# Side-chain replacements in a minibinder against a Dabb family protein

The target was a bacterial Dabb family protein.

Target sequence: MVKHIVMWKHGDNFTKDEKKEHAKIIKESLEALKDKVPGVISIKVITEPLPSGSGDADLILDSSFESVEALNNYQVHPEHVKAATFVRSVVKDRKCIDYYE

Starting minibinder sequence: GLSRLSPEEQERRSAARDRLLRRLEGKPISEQIRGYRRFLRRYPSAAYMVEFLNYLWDNGADLETYNEAARAAAEAHQERQERAARQ

Folding the sequences together gives this model.
């Protein structure tokens, strides 16, 4: 099983209300991919992570896949690309860690 | 698994990727994008397409450039799935 962990910050120049709406859209669209994309085991988006001194993230994707191939296919899947297009337009500072569990 | 290529083919693709990256280093982003796209036409794999999308993100490609590349990757993936289903 492959874990895919992604962290972002909200983009600049958005109001608090806009950021809240963006988080809702990102959570709903990414979590829906579990039912649309083969090889997804789980997807969860955390929109209000607890504050920590070194983990300064606003949004977290916690996901798991059957294999590295499944993860790669997910990232280029048309449904993922639609969701990711919106995510890219409203976030910054993407960090990503993949590992075997 | 089935995604495994012969050792000779894996080495050939890796060497081609390394030559591409050395050739593109320091070039304008538009030239880097064209070179990457040419490489992906020869070696169309989800792994390399993901690598290219990550490269665009890491190098600050504008939204339109990223979205075009992402749509192209999705189209290539969809065509590959359709071809496999016909066989």
């Amino acid at each position: 099983m492959v874990k895919h962990i992604v962290m972002w910050k909200h983009g600049d120049n958005f109001t608090k209300d806009e950021k809240k709406e963006h988080a809702k859209i990102i959570k709903e669209s990414l979590e829906a991919l579990k039912d649309k994309v083969p090889g997804v085991i789980s997807i969860k988006v955390i929109t209000e992570p607890l504050p920590s001194g070194s983990g300064d993230a606003d949004l977290i994707l916690d996901s798991s896949f059957e294999s590295v191939e499944a993860l790669n296919n997910y990232q280029v899947h048309p449904e993922h690309v639609k969701a990711a297009t919106f995510v890219r337009s409203v976030v910054k500072d993407r960090k990503c860690i993949d590992y075997y569990e | 698994g089935l995604s495994r290529l012969s050792p000779e083919e894996q080495e050939r693709r890796s060497a081609a990727r390394d030559r591409l990256l050395r050739r593109l280093e320091g070039k304008p982003i538009s030239e880097q994008i064209r070179g990457y796209r040419r490489f992906l036409r020869r070696y169309p794999s989800a792994a390399y397409m993901v690598e290219f999308l990550n490269y665009l993100w890491d190098n600050g490609a504008d939204l339109e450039t990223y979205n075009e590349a992402a749509r192209a990757a999705a189209e290539a993936h969809q065509e590959r799935q359709e071809r496999a289903a016909r066989q």

All structures and outcomes described here were predicted computationally, and none was tested by experiment.

Variant 1. Modeling suggested that, upon changing binder Leu56 to Ala and Asp62 to Glu, the binder lost much of its affinity. Leu56 in helix 3 and Asp62 in the following loop had only grazed target Arg88, yet the variant could not be placed reliably on the target. Such marginal contacts did not explain the loss. The starting design remained the parent sequence, the best so far and the basis for the next variant.

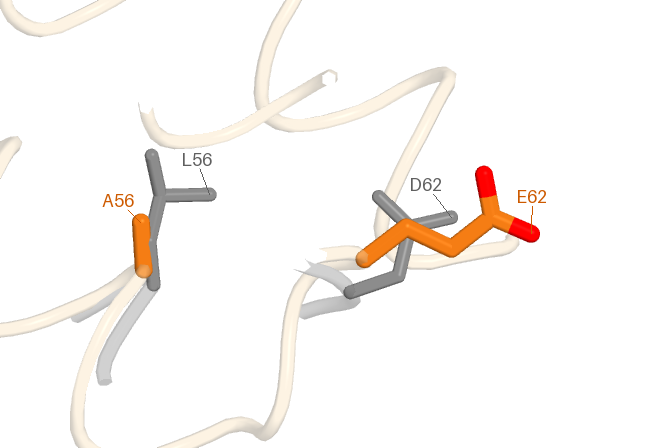
Binder Leu56 to Ala and Asp62 to Glu, with old side chains gray and new ones orange; target residues, blue in close-ups, are too distant to appear here. Each close-up shows one of several predicted models, with close polar atoms joined by dashes; the text counts only contacts that most of the models share.

Variant 2. After the replacement of binder His77 to Asn in helix 4, the predicted affinity was higher. The histidine had rested against target Asn73, Val76 and His77. The smaller asparagine kept the Val76 contact and formed a hydrogen bond to target Asn73. Amides can both donate and accept hydrogen bonds, and this pairing probably outweighed the lost packing, including that of binder Ala74 on target Val81. This variant became the parent sequence.

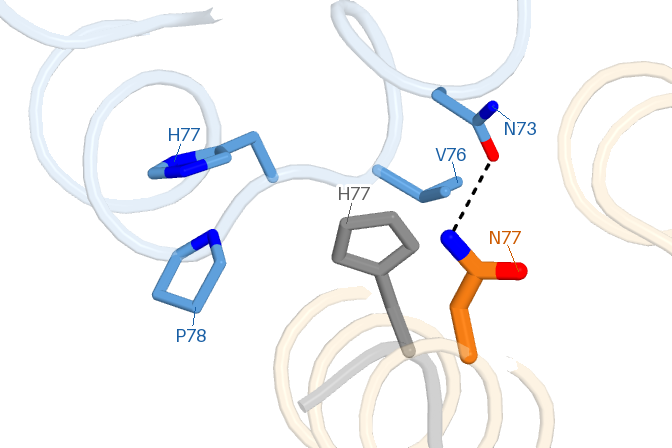
Binder His77 to Asn, with target Asn73, Val76, His77 and Pro78.

Variant 3. Changing binder Trp57 to Glu and Gln81 to Met weakened predicted affinity greatly. Trp57 in helix 3 had lain against target Arg88, Val91 and Arg94, whereas Gln81 in helix 4 only brushed target Asn73. No dependable binding arrangement emerged. Glutamate might seem a natural partner for arginines, but it lacks the broad face that tryptophan offers to their side chains and to valine. This pair alone could not show which replacement was responsible.

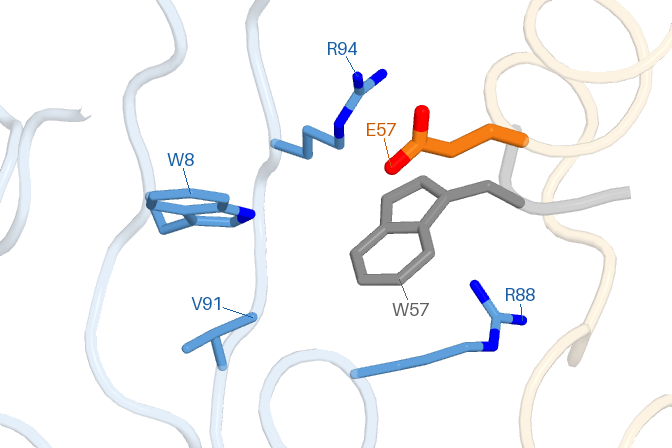
Binder Trp57 to Glu, overlaid on the parent's pose, with target Trp8, Arg88, Val91 and Arg94.

Variant 4. With Gln81 to Met as its only replacement, the binder was predicted to underperform the parent sequence. Methionine packed against target Asn73, which glutamine had scarcely reached, so closer contact was not enough. A nonpolar side chain may be a poor neighbor for that amide. The loss was milder than in variant 3, suggesting that Trp57 to Glu had added to the damage there.

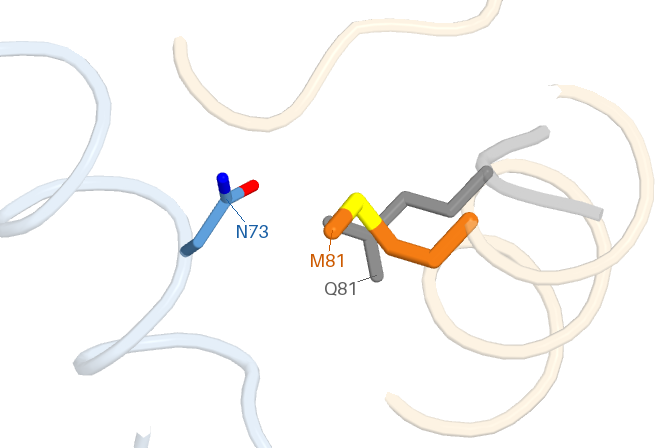
Binder Gln81 to Met, with target Asn73.

Variant 5. Modeling suggested that, upon changing Ala74 to His and Gln81 to Asn in helix 4, the binder lost a great deal of affinity. Binder Ala74 had sat against target Pro78, and binder Gln81 had just reached target Asn73. The variant had no convincing placement. A histidine ring may not have fitted where a methyl group met the proline, although that replacement was not tested alone.

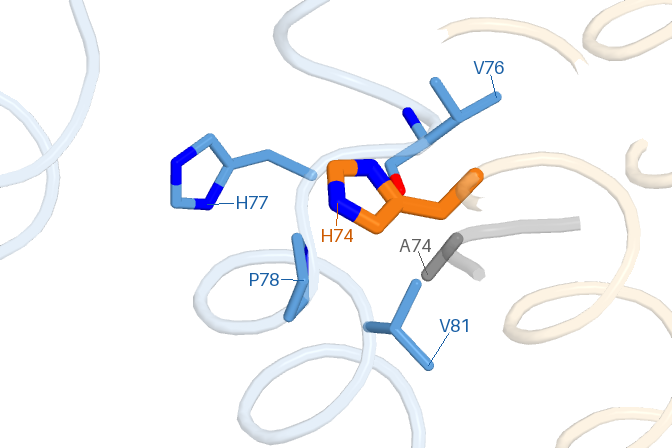
Binder Ala74 to His, with target Val76, His77, Pro78 and Val81.

Variant 6. After binder Ala46 to Ser in helix 3 and Arg80 to Lys in helix 4, the computed affinity was lower. Serine kept alanine's packing on target Asn72 and Asn73 and added a hydrogen bond to Asn73, while binder Met49 gained contact with target Val76. However, lysine did not maintain arginine's hydrogen bond to target Asn73, and binder Asn77 lost its own bond to that residue. The new contacts apparently did not make up for the old ones.

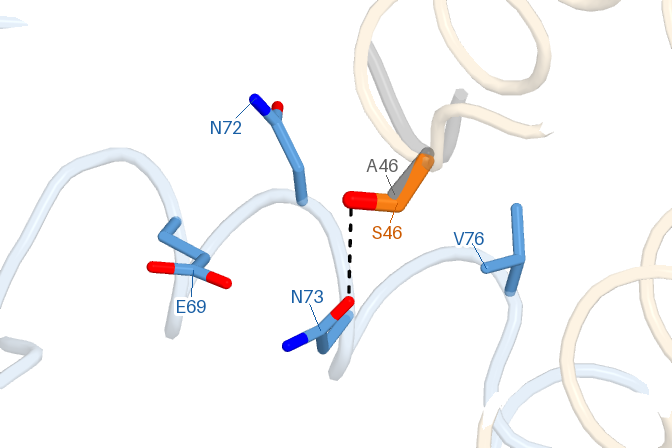
Binder Ala46 to Ser, with target Glu69, Asn72, Asn73 and Val76.

Variant 7. Changing Pro44 to Arg, in the binder loop before helix 3, weakened the predicted affinity. Neither residue made a lasting contact with the target, so the interface offered no explanation. Proline restricts the backbone and may have helped to position the start of the helix.

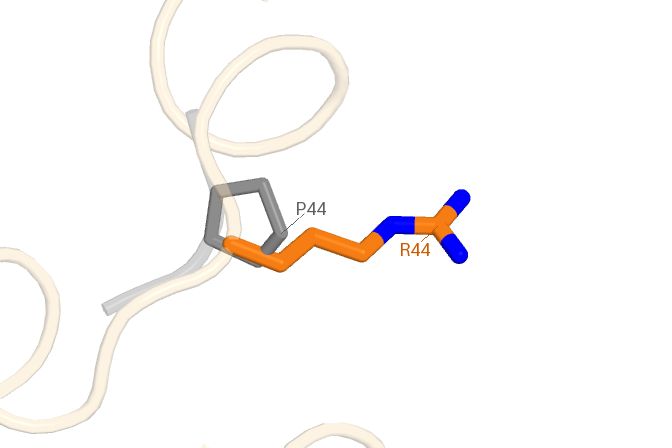
Binder Pro44 to Arg, with no target residue near enough to show.

Variant 8. With Leu56 to Phe in helix 3, the binder was expected to fall far short of the parent sequence. Leucine had made only glancing contact with target Arg88, and with phenylalanine no reliable complex was found. Since variant 1, which included a smaller residue here, also fared badly, leucine's particular shape may have supported the binder's own fold.

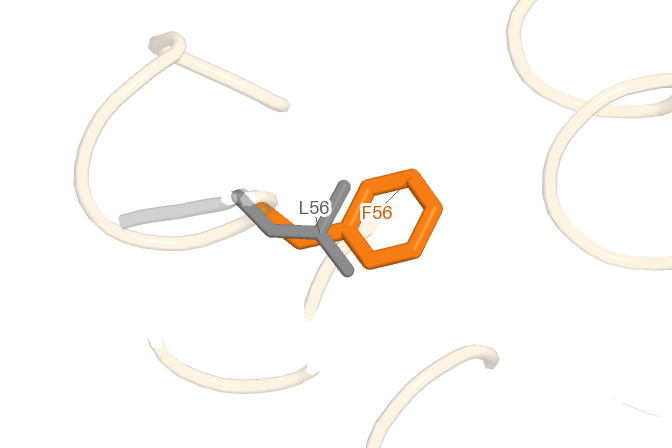
Binder Leu56 to Phe, with no target residue within drawing range.

Variant 9. Modeling suggested that, upon changing Tyr55 to Lys in helix 3 and Arg71 to Gln in helix 4, the binder gained a great deal of affinity. Binder position 55 had no persistent target contact before or after, and position 71 only skimmed target Val81 in both designs. Elsewhere, binder Tyr66 gained a hydrogen bond to target Arg88. Meanwhile, binder Trp57 left target Arg94, and hydrogen bonds disappeared between the binder's Ala61 backbone and target Arg88 and between binder Arg80 and target Asn73. These shifts hinted at a resettled interface, but did not explain so large a gain or single out either replacement. Both were carried forward, with Asn77, in the new parent sequence.

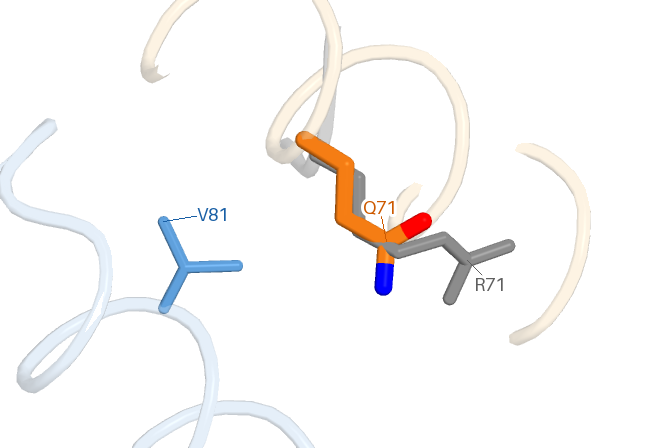
Binder Arg71 to Gln, with target Val81.

Variant 10. After binder Ala47 to Arg and Val50 to Leu, both in helix 3, the predicted affinity was much lower. Val50 had fitted against target Asn72 and Gln75, with Ala47 just reaching Asn72. The variant could not be positioned with any certainty. Both replacements added bulk on the same helix face, so either could have crowded the target's helix.

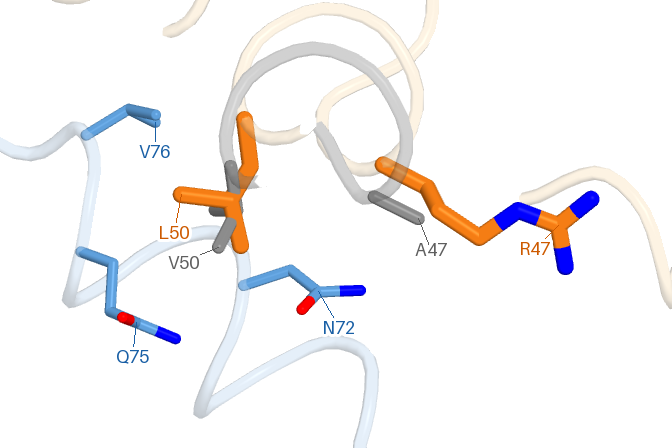
Binder Val50 to Leu and Ala47 to Arg, with target Asn72, Gln75 and Val76.

Variant 11. Changing binder Leu63 to Ala and Asn77 to Glu in helix 4 sharply weakened the modeled affinity. Leu63 had packed against target Arg88 and Ser89, while Asn77 had hydrogen-bonded to target Asn73 and touched Val76. No trustworthy placement remained. Alanine removed most of a nonpolar side chain, and glutamate put a longer, charged group in place of an amide, so two separate footholds may have been disturbed at once.

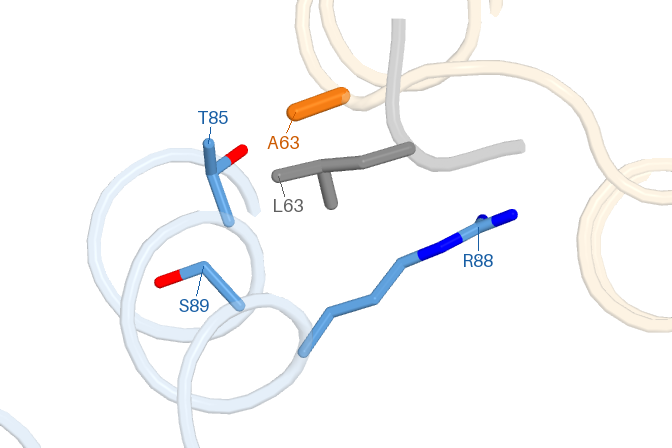
Binder Leu63 to Ala, with target Thr85, Arg88 and Ser89.

Variant 12. With Asn67 to Tyr and Gln81 to Tyr in helix 4, the binder was predicted to track the parent sequence closely. Binder Tyr67 gave up asparagine's hydrogen bond to target Thr85 but packed on both Thr85 and Val81. Binder Tyr81 lay against target Asn73 and hydrogen-bonded to it and to target Glu69. Binder Asn54 also gained a hydrogen bond to target Arg88, as binder Leu63 shifted from Arg88 to Thr85. Gains and losses may have canceled, and neither replacement was kept.

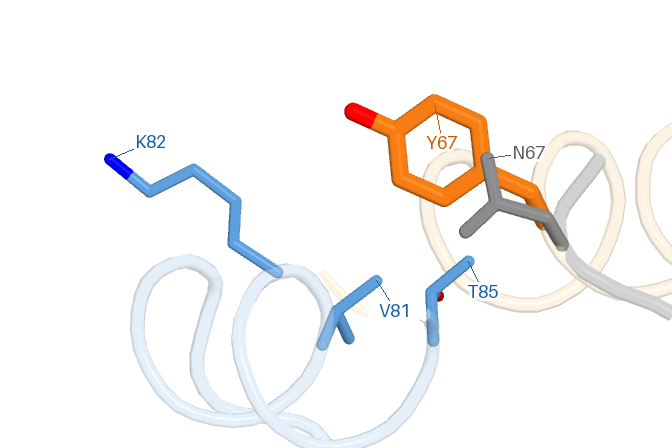
Binder Asn67 to Tyr, with target Val81, Lys82 and Thr85.

Variant 13. Modeling suggested that, upon changing Leu63 to Thr and Gln78 to Leu in helix 4, the binder lost affinity. The shorter threonine no longer held target Arg88 and Ser89, and binder Asn67 lost its hydrogen bond to target Thr85. Binder Leu78 packed on target Pro78, which glutamine had only brushed, but this nonpolar contact seemed insufficient to compensate.

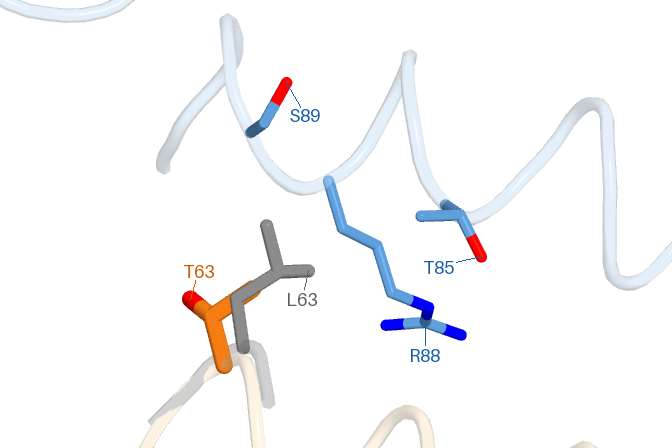
Binder Leu63 to Thr, with target Thr85, Arg88 and Ser89.

Variant 14. After binder Ala73 to Ile and Gln78 to Met in helix 4, the computed affinity was far lower. The original residues had lightly touched target Val76 and Pro78, respectively. Although both replacements offered more nonpolar surface to nonpolar neighbors, no well-defined complex resulted. The branched isoleucine may have needed more room than was available, but its effect was not isolated.

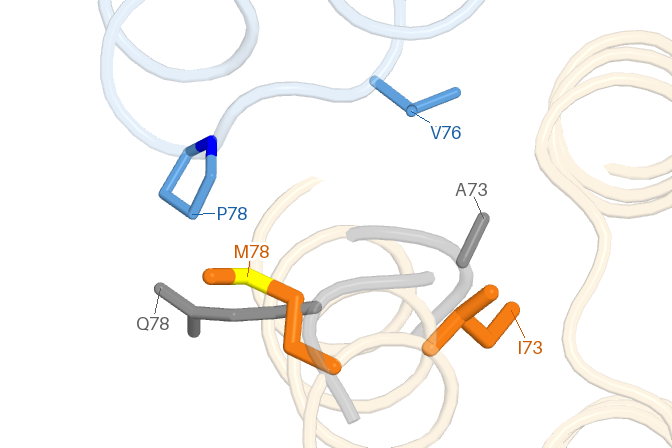
Binder Gln78 to Met and Ala73 to Ile, with target Val76 and Pro78.

Variant 15. Changing binder Gln81 to Phe in helix 4 severely weakened the predicted affinity. Where glutamine had hardly met target Asn73, the ring spread across target Asn73, Val76, His77 and Pro78. Binder Arg80 regained its hydrogen bond to Asn73, but binder Asn77 lost both its bond to that residue and its packing on Val76. The ring appeared to displace more useful interactions. Tyrosine here had been tolerated in variant 12, perhaps because its hydroxyl could form hydrogen bonds, though a second replacement accompanied it.

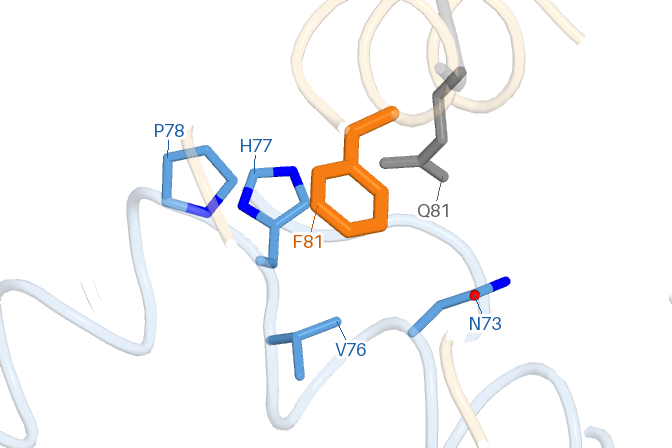
Binder Gln81 to Phe, with the parent overlaid on the variant's pose, beside target Asn73, Val76, His77 and Pro78.

Variant 16. With Leu63 to Ser early in helix 4, the binder was expected to bind less well than the parent sequence. Leucine's packing on target Arg88 and Ser89 shrank to a faint contact with Arg88. Binder Tyr66 and Asn67 lost their hydrogen bonds to target Arg88 and Thr85, although binder Trp57 returned to target Arg94 and the binder's Ala61 backbone again bonded to Arg88. In keeping with the alanine and threonine variants, leucine's nonpolar bulk probably steadied this end of the interface.

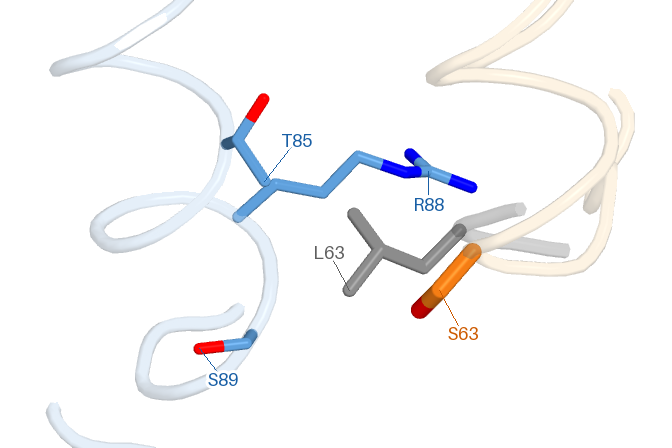
Binder Leu63 to Ser, with target Thr85, Arg88 and Ser89.

Variant 17. Modeling suggested that, upon changing Ala46 to Leu in helix 3 and Asn67 to Asp in helix 4, the binder lost much of its affinity. Leucine still packed on target Asn72 and Asn73, and aspartate kept the hydrogen bond and packing with target Thr85. Binder Asn54 and Gln81 even gained hydrogen bonds to target Gln75 and Asn73, and binder Trp57 reached target Arg94. The contacts therefore did not account for the loss. Crowding by leucine or partial burial of aspartate's charge were possible causes.

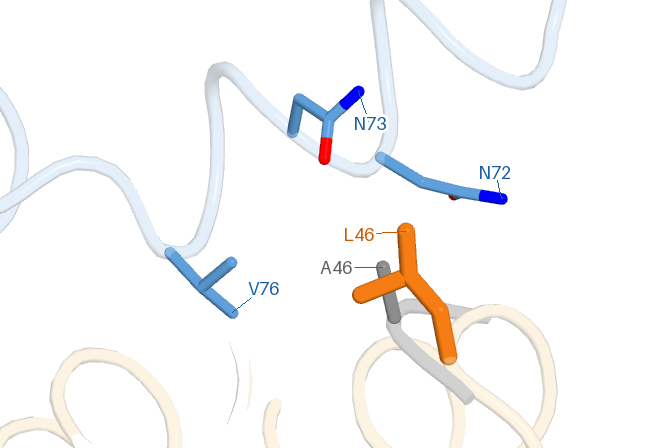
Binder Ala46 to Leu, with target Asn72, Asn73 and Val76.

The best design overall was variant 9, which carried His77 to Asn, Tyr55 to Lys and Arg71 to Gln. It was predicted to bind far better than the starting design, with a confidently modeled interface.

Final sequence: GLSRLSPEEQERRSAARDRLLRRLEGKPISEQIRGYRRFLRRYPSAAYMVEFLNKLWDNGADLETYNEAAQAAAEANQERQERAARQ

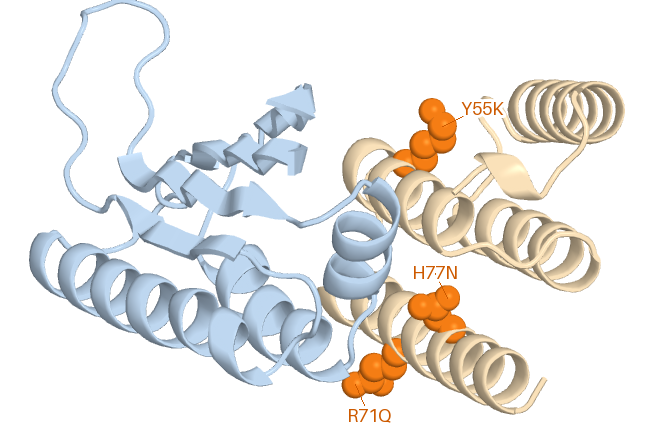
The final complex, with the target pale blue, the binder pale orange and side chains that differ from the start as orange spheres.

For this target, the predictions favored a binder whose helices 3 and 4 lay along the mostly helical surface from target Asn72 to Ser89. Around target Arg88, they favored large aromatic or nonpolar binder residues: Trp57, Leu63 and a hydrogen-bonding Tyr66. They favored neutral amides at binder positions 77 and, less certainly, 67, paired with target Asn73 and Thr85. Small side chains completed the fit, with binder Ala46 and Val50 against target Asn72, Ala70 against target Val81, and Ala74 against target Pro78. Binder Lys55 and Gln71 were favored as a pair, despite little direct contact.

The predictions argued against shortening binder Leu63, placing methionine or phenylalanine at binder position 81, or treating binder Pro44 and Leu56 as free to change because they made little or no target contact. Paired replacements also cautioned against removing binder Trp57 or enlarging the small interface residues. Added contacts were not favored when they came at the expense of the hydrogen bond between binder Asn77 and target Asn73.